The target, a bacterial zinc-binding protein, had the sequence: MLDAICLQPCLGINDNLTTIGRQACYAAHLRLGPDKSHLGCAPALYAEVEEDVDFVRNDWVIAVESCEKECANHLVEEKKGQVHATVRVDQFLQQAGFDVPSLPREHAPLTHPAVVAVADEIVRVAGELAGREAP

The starting antibody Fv had the sequence: VH: EVQLQQSGPELVKPGASVKISCKASGYDFTLFKIHWVKQSHGKSLEWVGYTNTYNGYTGYNQKFKSKATLTLDNSSRTAYMELRSLTSEDSAVYYCVRFDESRSHKGTYYWGQGTTLTVSS VL: DIKMTQSPSSMYASLGERVTITCKASQGISLELSWFQQKPGKSPKTLIYRASQLADGVPSRFSGSGSGQDYSLTISSLEYEDMGIYYCLQDYLDPDTFGAGTKLELK

Numbering runs sequentially along each chain; binder residues are marked VH or VL, and unmarked residues are the target's. The site combined acidic residues (Asp3, Asp54, Asp59, Glu77), basic residues (Arg57, Lys80, Arg132), Trp60 and the stretch from Gly81 to Thr86. All structures and binding effects described here were computed, not measured.

The first round changed VH Tyr57 to Lys and VH Arg98 to Ala, which was predicted to make binding far weaker. The tyrosine had rested against Glu77, while the arginine only grazed Ala134. No reliable complex emerged, and neither substitution could be blamed alone.

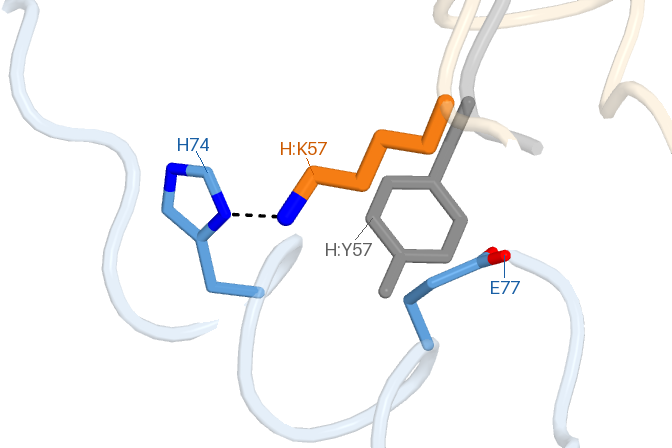
VH Tyr57 to Lys near His74 and Glu77, with the old side chain gray, the new one orange and target residues blue. Dashes in these pictures mark polar contacts in a single prediction; a bond that most other predictions lack is treated as absent in the text.

With VH Lys33 to Gln, the modelled binder held the target far more loosely. The lysine had hydrogen-bonded to the Gly81 backbone and lain against Gln82. Glutamine gave no dependable pose, suggesting that a shorter, neutral donor could not replace the charged amine.

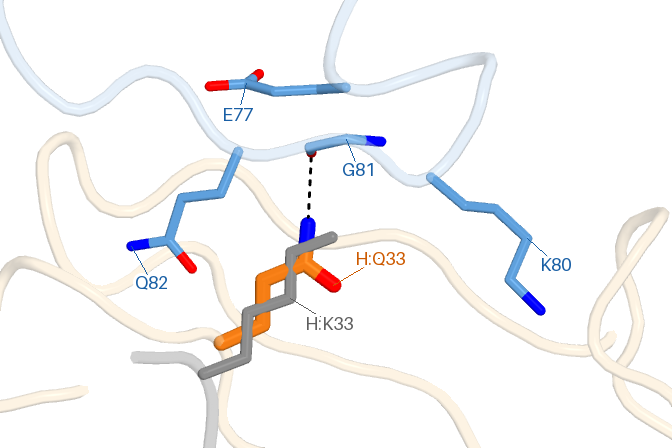
VH Lys33 to Gln, with Glu77, Lys80, Gly81 and Gln82.

For the binder carrying VH Leu31 to Trp and VH Tyr50 to Asn, predicted association was strongly disfavored. The leucine had nestled against Trp60, His84 and Arg132, and the tyrosine had hydrogen-bonded to Glu77. The variant could not be placed reliably; crowding by the indole and loss of the tyrosine's reach were both plausible causes.

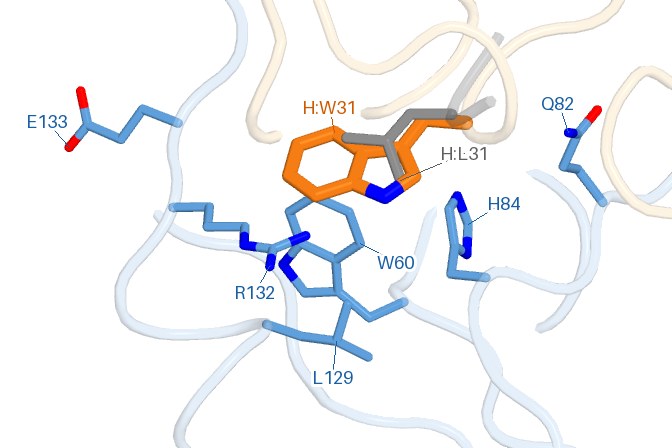
VH Leu31 to Trp, with Trp60, His84 and Arg132.

Changing VH Lys33 to Ile and VH Tyr54 to Gln made computed binding far weaker, leaving the pose uncertain. The pair removed both the amine near Gly81 and a ring that had lain along Val83, His84 and Ala85 while hydrogen-bonding to Thr86. Their separate costs were unresolved.

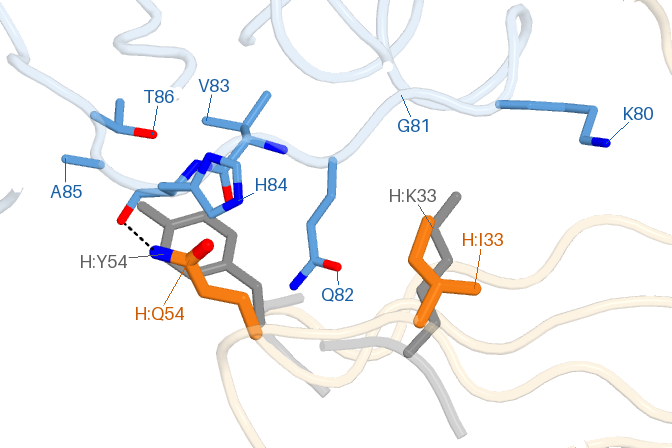
VH Tyr54 to Gln and VH Lys33 to Ile, with Lys80 through Thr86.

With VH Glu101 to Arg, the binder was predicted to bind more tightly, and it replaced the starting design as the incumbent. This CDR-H3 glutamate had only brushed Arg57 and Asn58. Arginine lay against Arg57 despite their like charges, while contacts with Ala134 and Pro135 disappeared elsewhere. The contacts did not readily explain the gain, although the charge reversal may have suited the surrounding acidic surface.

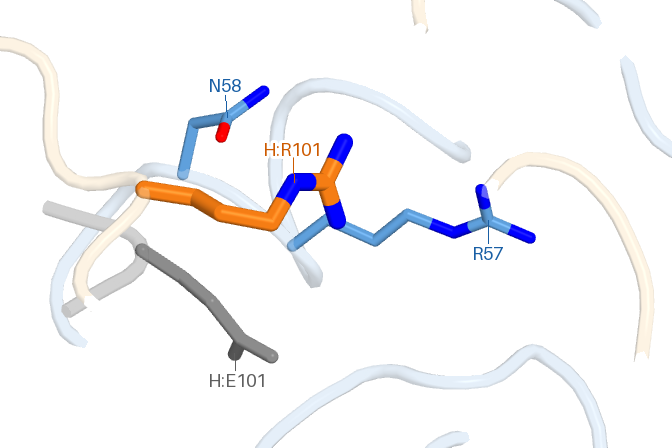
VH Glu101 to Arg, with Arg57 and Asn58.

For the binder carrying VH Asp100 to Gly and VH Ser102 to Gly, modelled association was favored over the incumbent, and both were kept. The aspartate had made no lasting target contact, nor did its replacement. The serine's hydrogen bond to Asp3 was lost, but VH Arg101 left Arg57 to form a salt bridge with Asp3. Greater loop flexibility or removal of a negative charge may have helped; neither substitution was tested alone.

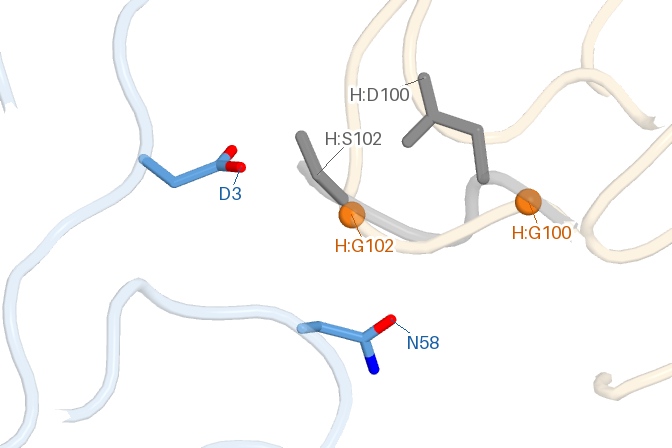
VH Ser102 to Gly and VH Asp100 to Gly, with Asp3 and Asn58.

Changing VH Tyr57 to Phe left predicted binding about the same, and the incumbent stayed. This CDR-H2 ring still leaned on His74 and Glu77, although its hydrogen bond to His74 and that of VH Asn55 to Glu77 were gone. The hydroxyl therefore appeared dispensable.

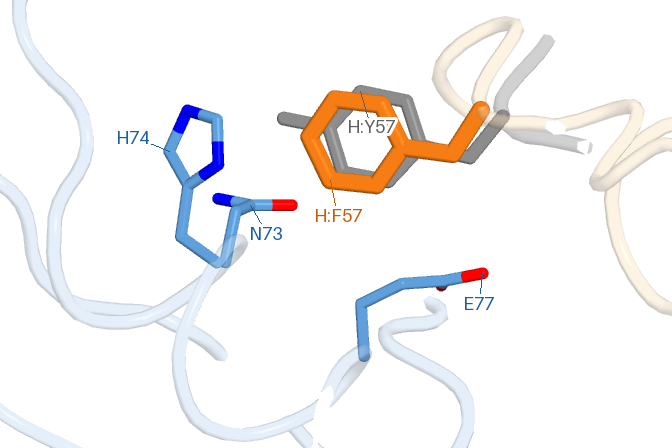
VH Tyr57 to Phe, with Asn73, His74 and Glu77.

With VL Asp94 to Tyr, the binder was expected to bind more loosely. Tyrosine preserved this CDR-L3 position's contact with Lys80 but not its salt bridge, and VL Arg50 lost a hydrogen bond to Asn58. Lys80 seemed to prefer an opposite charge to an aromatic surface.

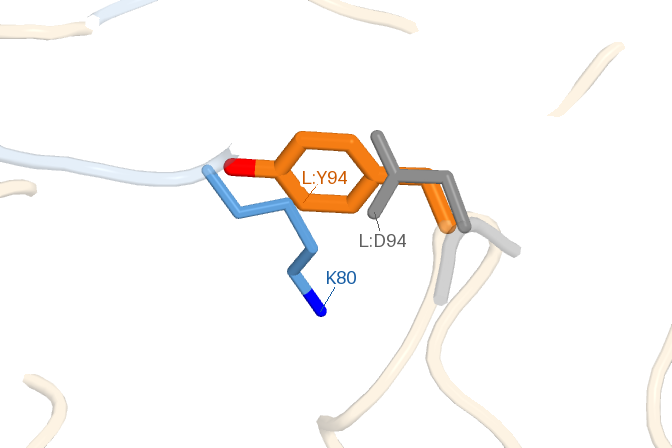
VL Asp94 to Tyr, with Lys80.

For the binder carrying VH Arg103 to Pro, computed association was on par with the incumbent, which was retained. Arginine had formed salt bridges with Asp54 and Asp59 and hydrogen-bonded to the Asn58 backbone. Proline instead sat against Asp3, Asp59 and Trp60, while VH Leu31 lost contact with Trp60 and His84. The new packing, or a stiffer loop, may have offset the losses.

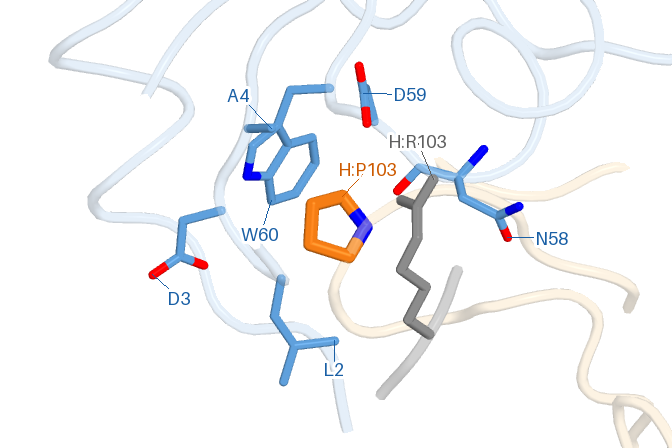
VH Arg103 to Pro near Asp3, Asp59 and Trp60, with the old binder overlaid on the new pose.

Changing VH Tyr27 to Arg made predicted binding far weaker. The CDR-H1 tyrosine had rested on Pro135, whereas arginine only skimmed Gly131 through Ala134. VH Val2 also left Pro135, and VH Arg101 lost its salt bridge to Asp3. Positive charge near Arg132 may have been unfavorable, but the contacts did not fully explain so large a drop.

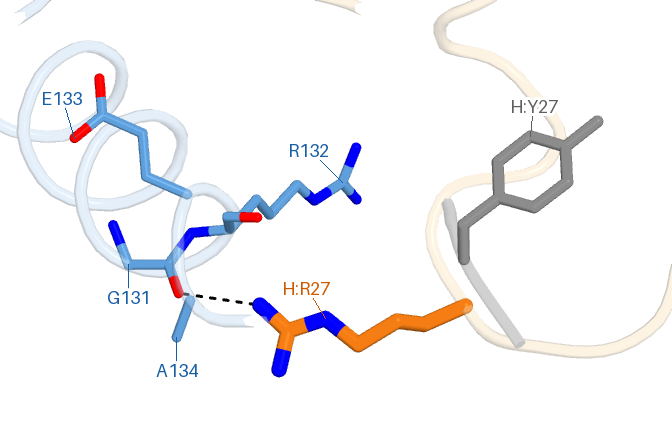
VH Tyr27 to Arg near Gly131 through Ala134, with the old binder overlaid on the new pose.

With VH Tyr57 to His, the modelled binder held the target more loosely. Histidine touched and hydrogen-bonded to Glu77 but no longer engaged His74. Contacts with Pro135 were lost, as was a salt bridge that VH Lys33 had by then formed with Glu77. Since phenylalanine had been tolerated, a larger, less polar ring appeared preferable here.

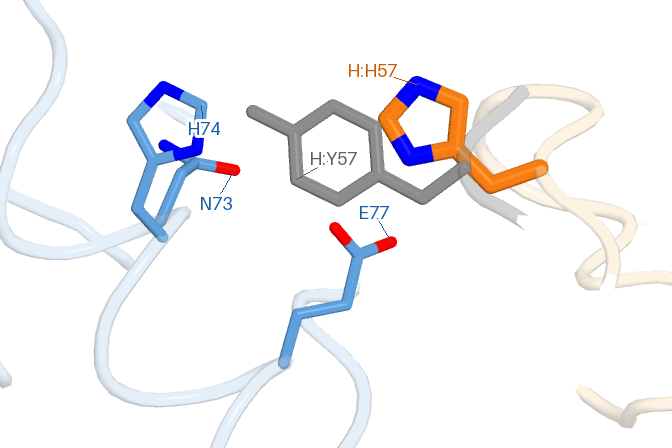
VH Tyr57 to His, with Asn73, His74 and Glu77.

For the binder carrying VH Tyr54 to Trp, predicted association was strongly disfavored, and no trustworthy pose was found. Tyrosine had fitted along Val83 to Ala85 and hydrogen-bonded to both the backbone and side chain of Thr86. The bulkier indole, lacking a hydroxyl, probably could not reproduce that fit.

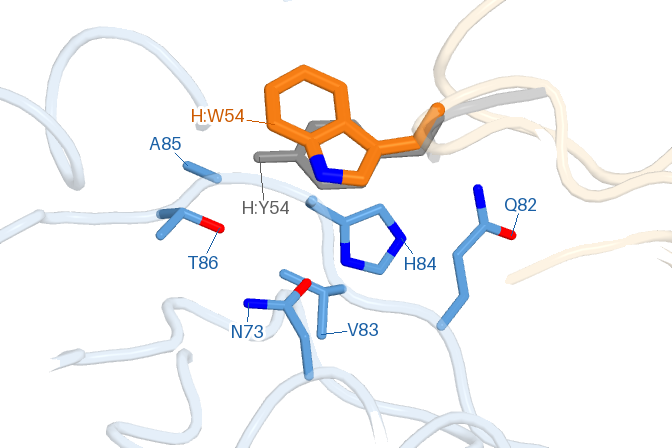
VH Tyr54 to Trp, with Asn73 and Gln82 through Thr86.

Changing VH Lys33 to Thr made computed binding far weaker, again without a reliable complex. In the incumbent, the lysine engaged Glu77, Gly81 and Gln82 together. Threonine, like glutamine before it, was shorter and uncharged, which pointed to a need for reach, positive charge or both.

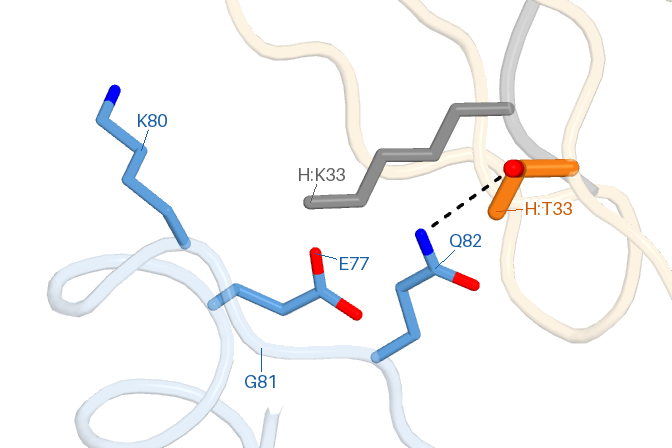
VH Lys33 to Thr, with Glu77, Lys80, Gly81 and Gln82.

With VH Tyr57 to Ile and VH Arg103 to His, the binder was predicted to bind more loosely. Isoleucine kept contact with Glu77 but not His74, and histidine traded two salt bridges for glancing contact with Asp3 and Asn58. Unlike proline, histidine offered little replacement packing, although either substitution could have caused the decline.

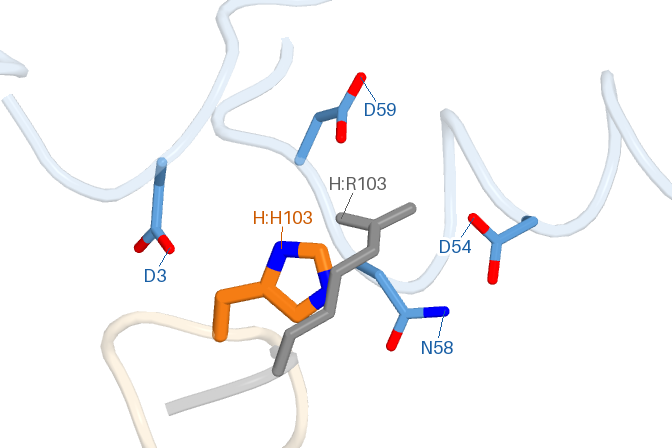
VH Arg103 to His, with Asp3, Asp54, Asn58 and Asp59.

For the binder carrying VH Lys106 to Arg, modelled association was favored, and it became the incumbent. Arginine kept the salt bridge to Asp3 and lay against Trp60 instead of Ala134. Its flat guanidinium group may have suited the indole while still pairing with the carboxylate. The gain came even though VH Arg101 left Asp3 for the like charges of Arg57 and Lys80, and VH Tyr27 left Pro135.

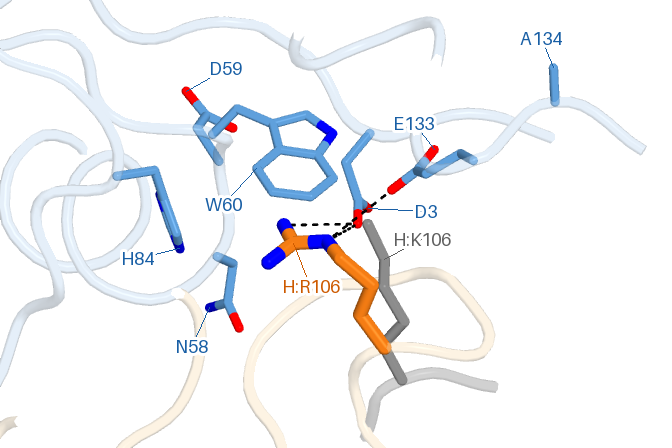
VH Lys106 to Arg, with Asp3, Trp60 and Ala134.

Changing VH Arg106 to Glu made predicted binding weaker. Glutamate still touched Trp60, but it lost the Asp3 salt bridge and placed a negative charge beside Glu133. Contact with Trp60 thus seemed insufficient without the complementary charge.

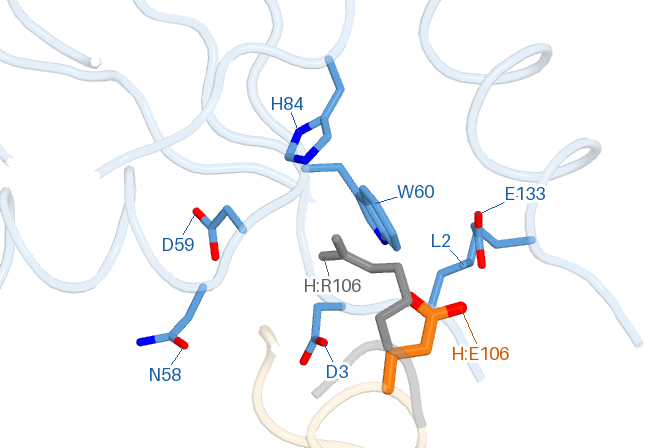
VH Arg106 to Glu, with Asp3, Trp60 and Glu133.

With VH Tyr54 to His and VL Glu32 to Tyr, the binder was expected to bind more loosely. Histidine kept most of the tyrosine's contacts but missed the Thr86 backbone. Where the glutamate had only grazed the target, VL Tyr32 hydrogen-bonded to Asp54 and Asn58 and leaned on Arg57. Meanwhile, CDR-H3 lost its Asp54 salt bridge and backbone hydrogen bonds to Asn58 and Asp3. Competition for these partners may have contributed, but the substitutions were not tested separately.

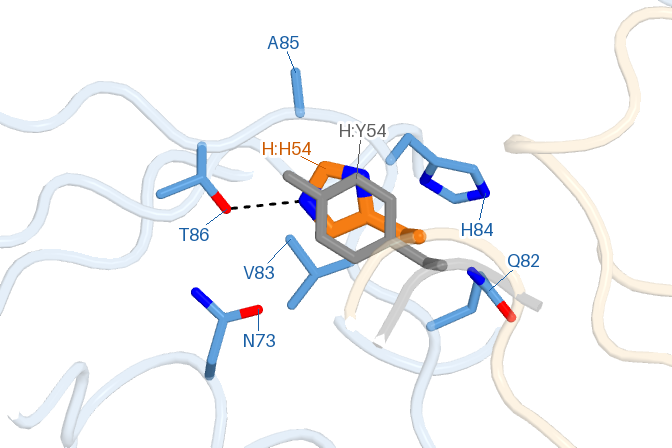
VH Tyr54 to His, with Asn73 and Gln82 through Thr86.

The best design overall carried VH Asp100 to Gly, VH Glu101 to Arg, VH Ser102 to Gly and VH Lys106 to Arg, all in CDR-H3. It was predicted to bind far better than the starting design, and its interface was modelled with confidence.

Its sequence was: VH: EVQLQQSGPELVKPGASVKISCKASGYDFTLFKIHWVKQSHGKSLEWVGYTNTYNGYTGYNQKFKSKATLTLDNSSRTAYMELRSLTSEDSAVYYCVRFGRGRSHRGTYYWGQGTTLTVSS VL: DIKMTQSPSSMYASLGERVTITCKASQGISLELSWFQQKPGKSPKTLIYRASQLADGVPSRFSGSGSGQDYSLTISSLEYEDMGIYYCLQDYLDPDTFGAGTKLELK

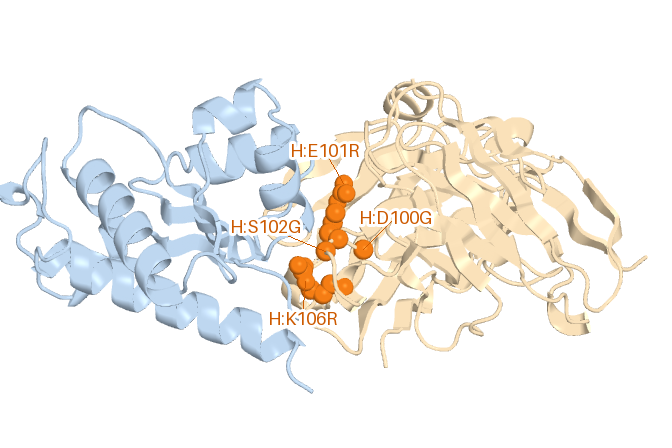
The final complex, with the target pale blue, the binder pale orange and side chains that differ from the start as orange spheres.

Taken together, the predictions favored a less acidic CDR-H3, with arginine at VH 101, the glycine pair at VH 100 and 102, and arginine at VH 106 to meet both Asp3 and Trp60. They favored keeping the long, cationic VH Lys33 at Glu77 and Gly81, the ring and hydroxyl of VH Tyr54 along Val83 to Thr86, and the acidic VL Asp94 at Lys80. VH 57 accepted tyrosine or phenylalanine, and VH 103 arginine or proline, while support for VH Leu31 and VH Tyr50 came only from a paired change. The predictions argued against shorter neutral residues at VH 33, tryptophan at VH 54, histidine at VH 57, arginine at VH 27, tyrosine at VL 94 and negative charge at VH 106.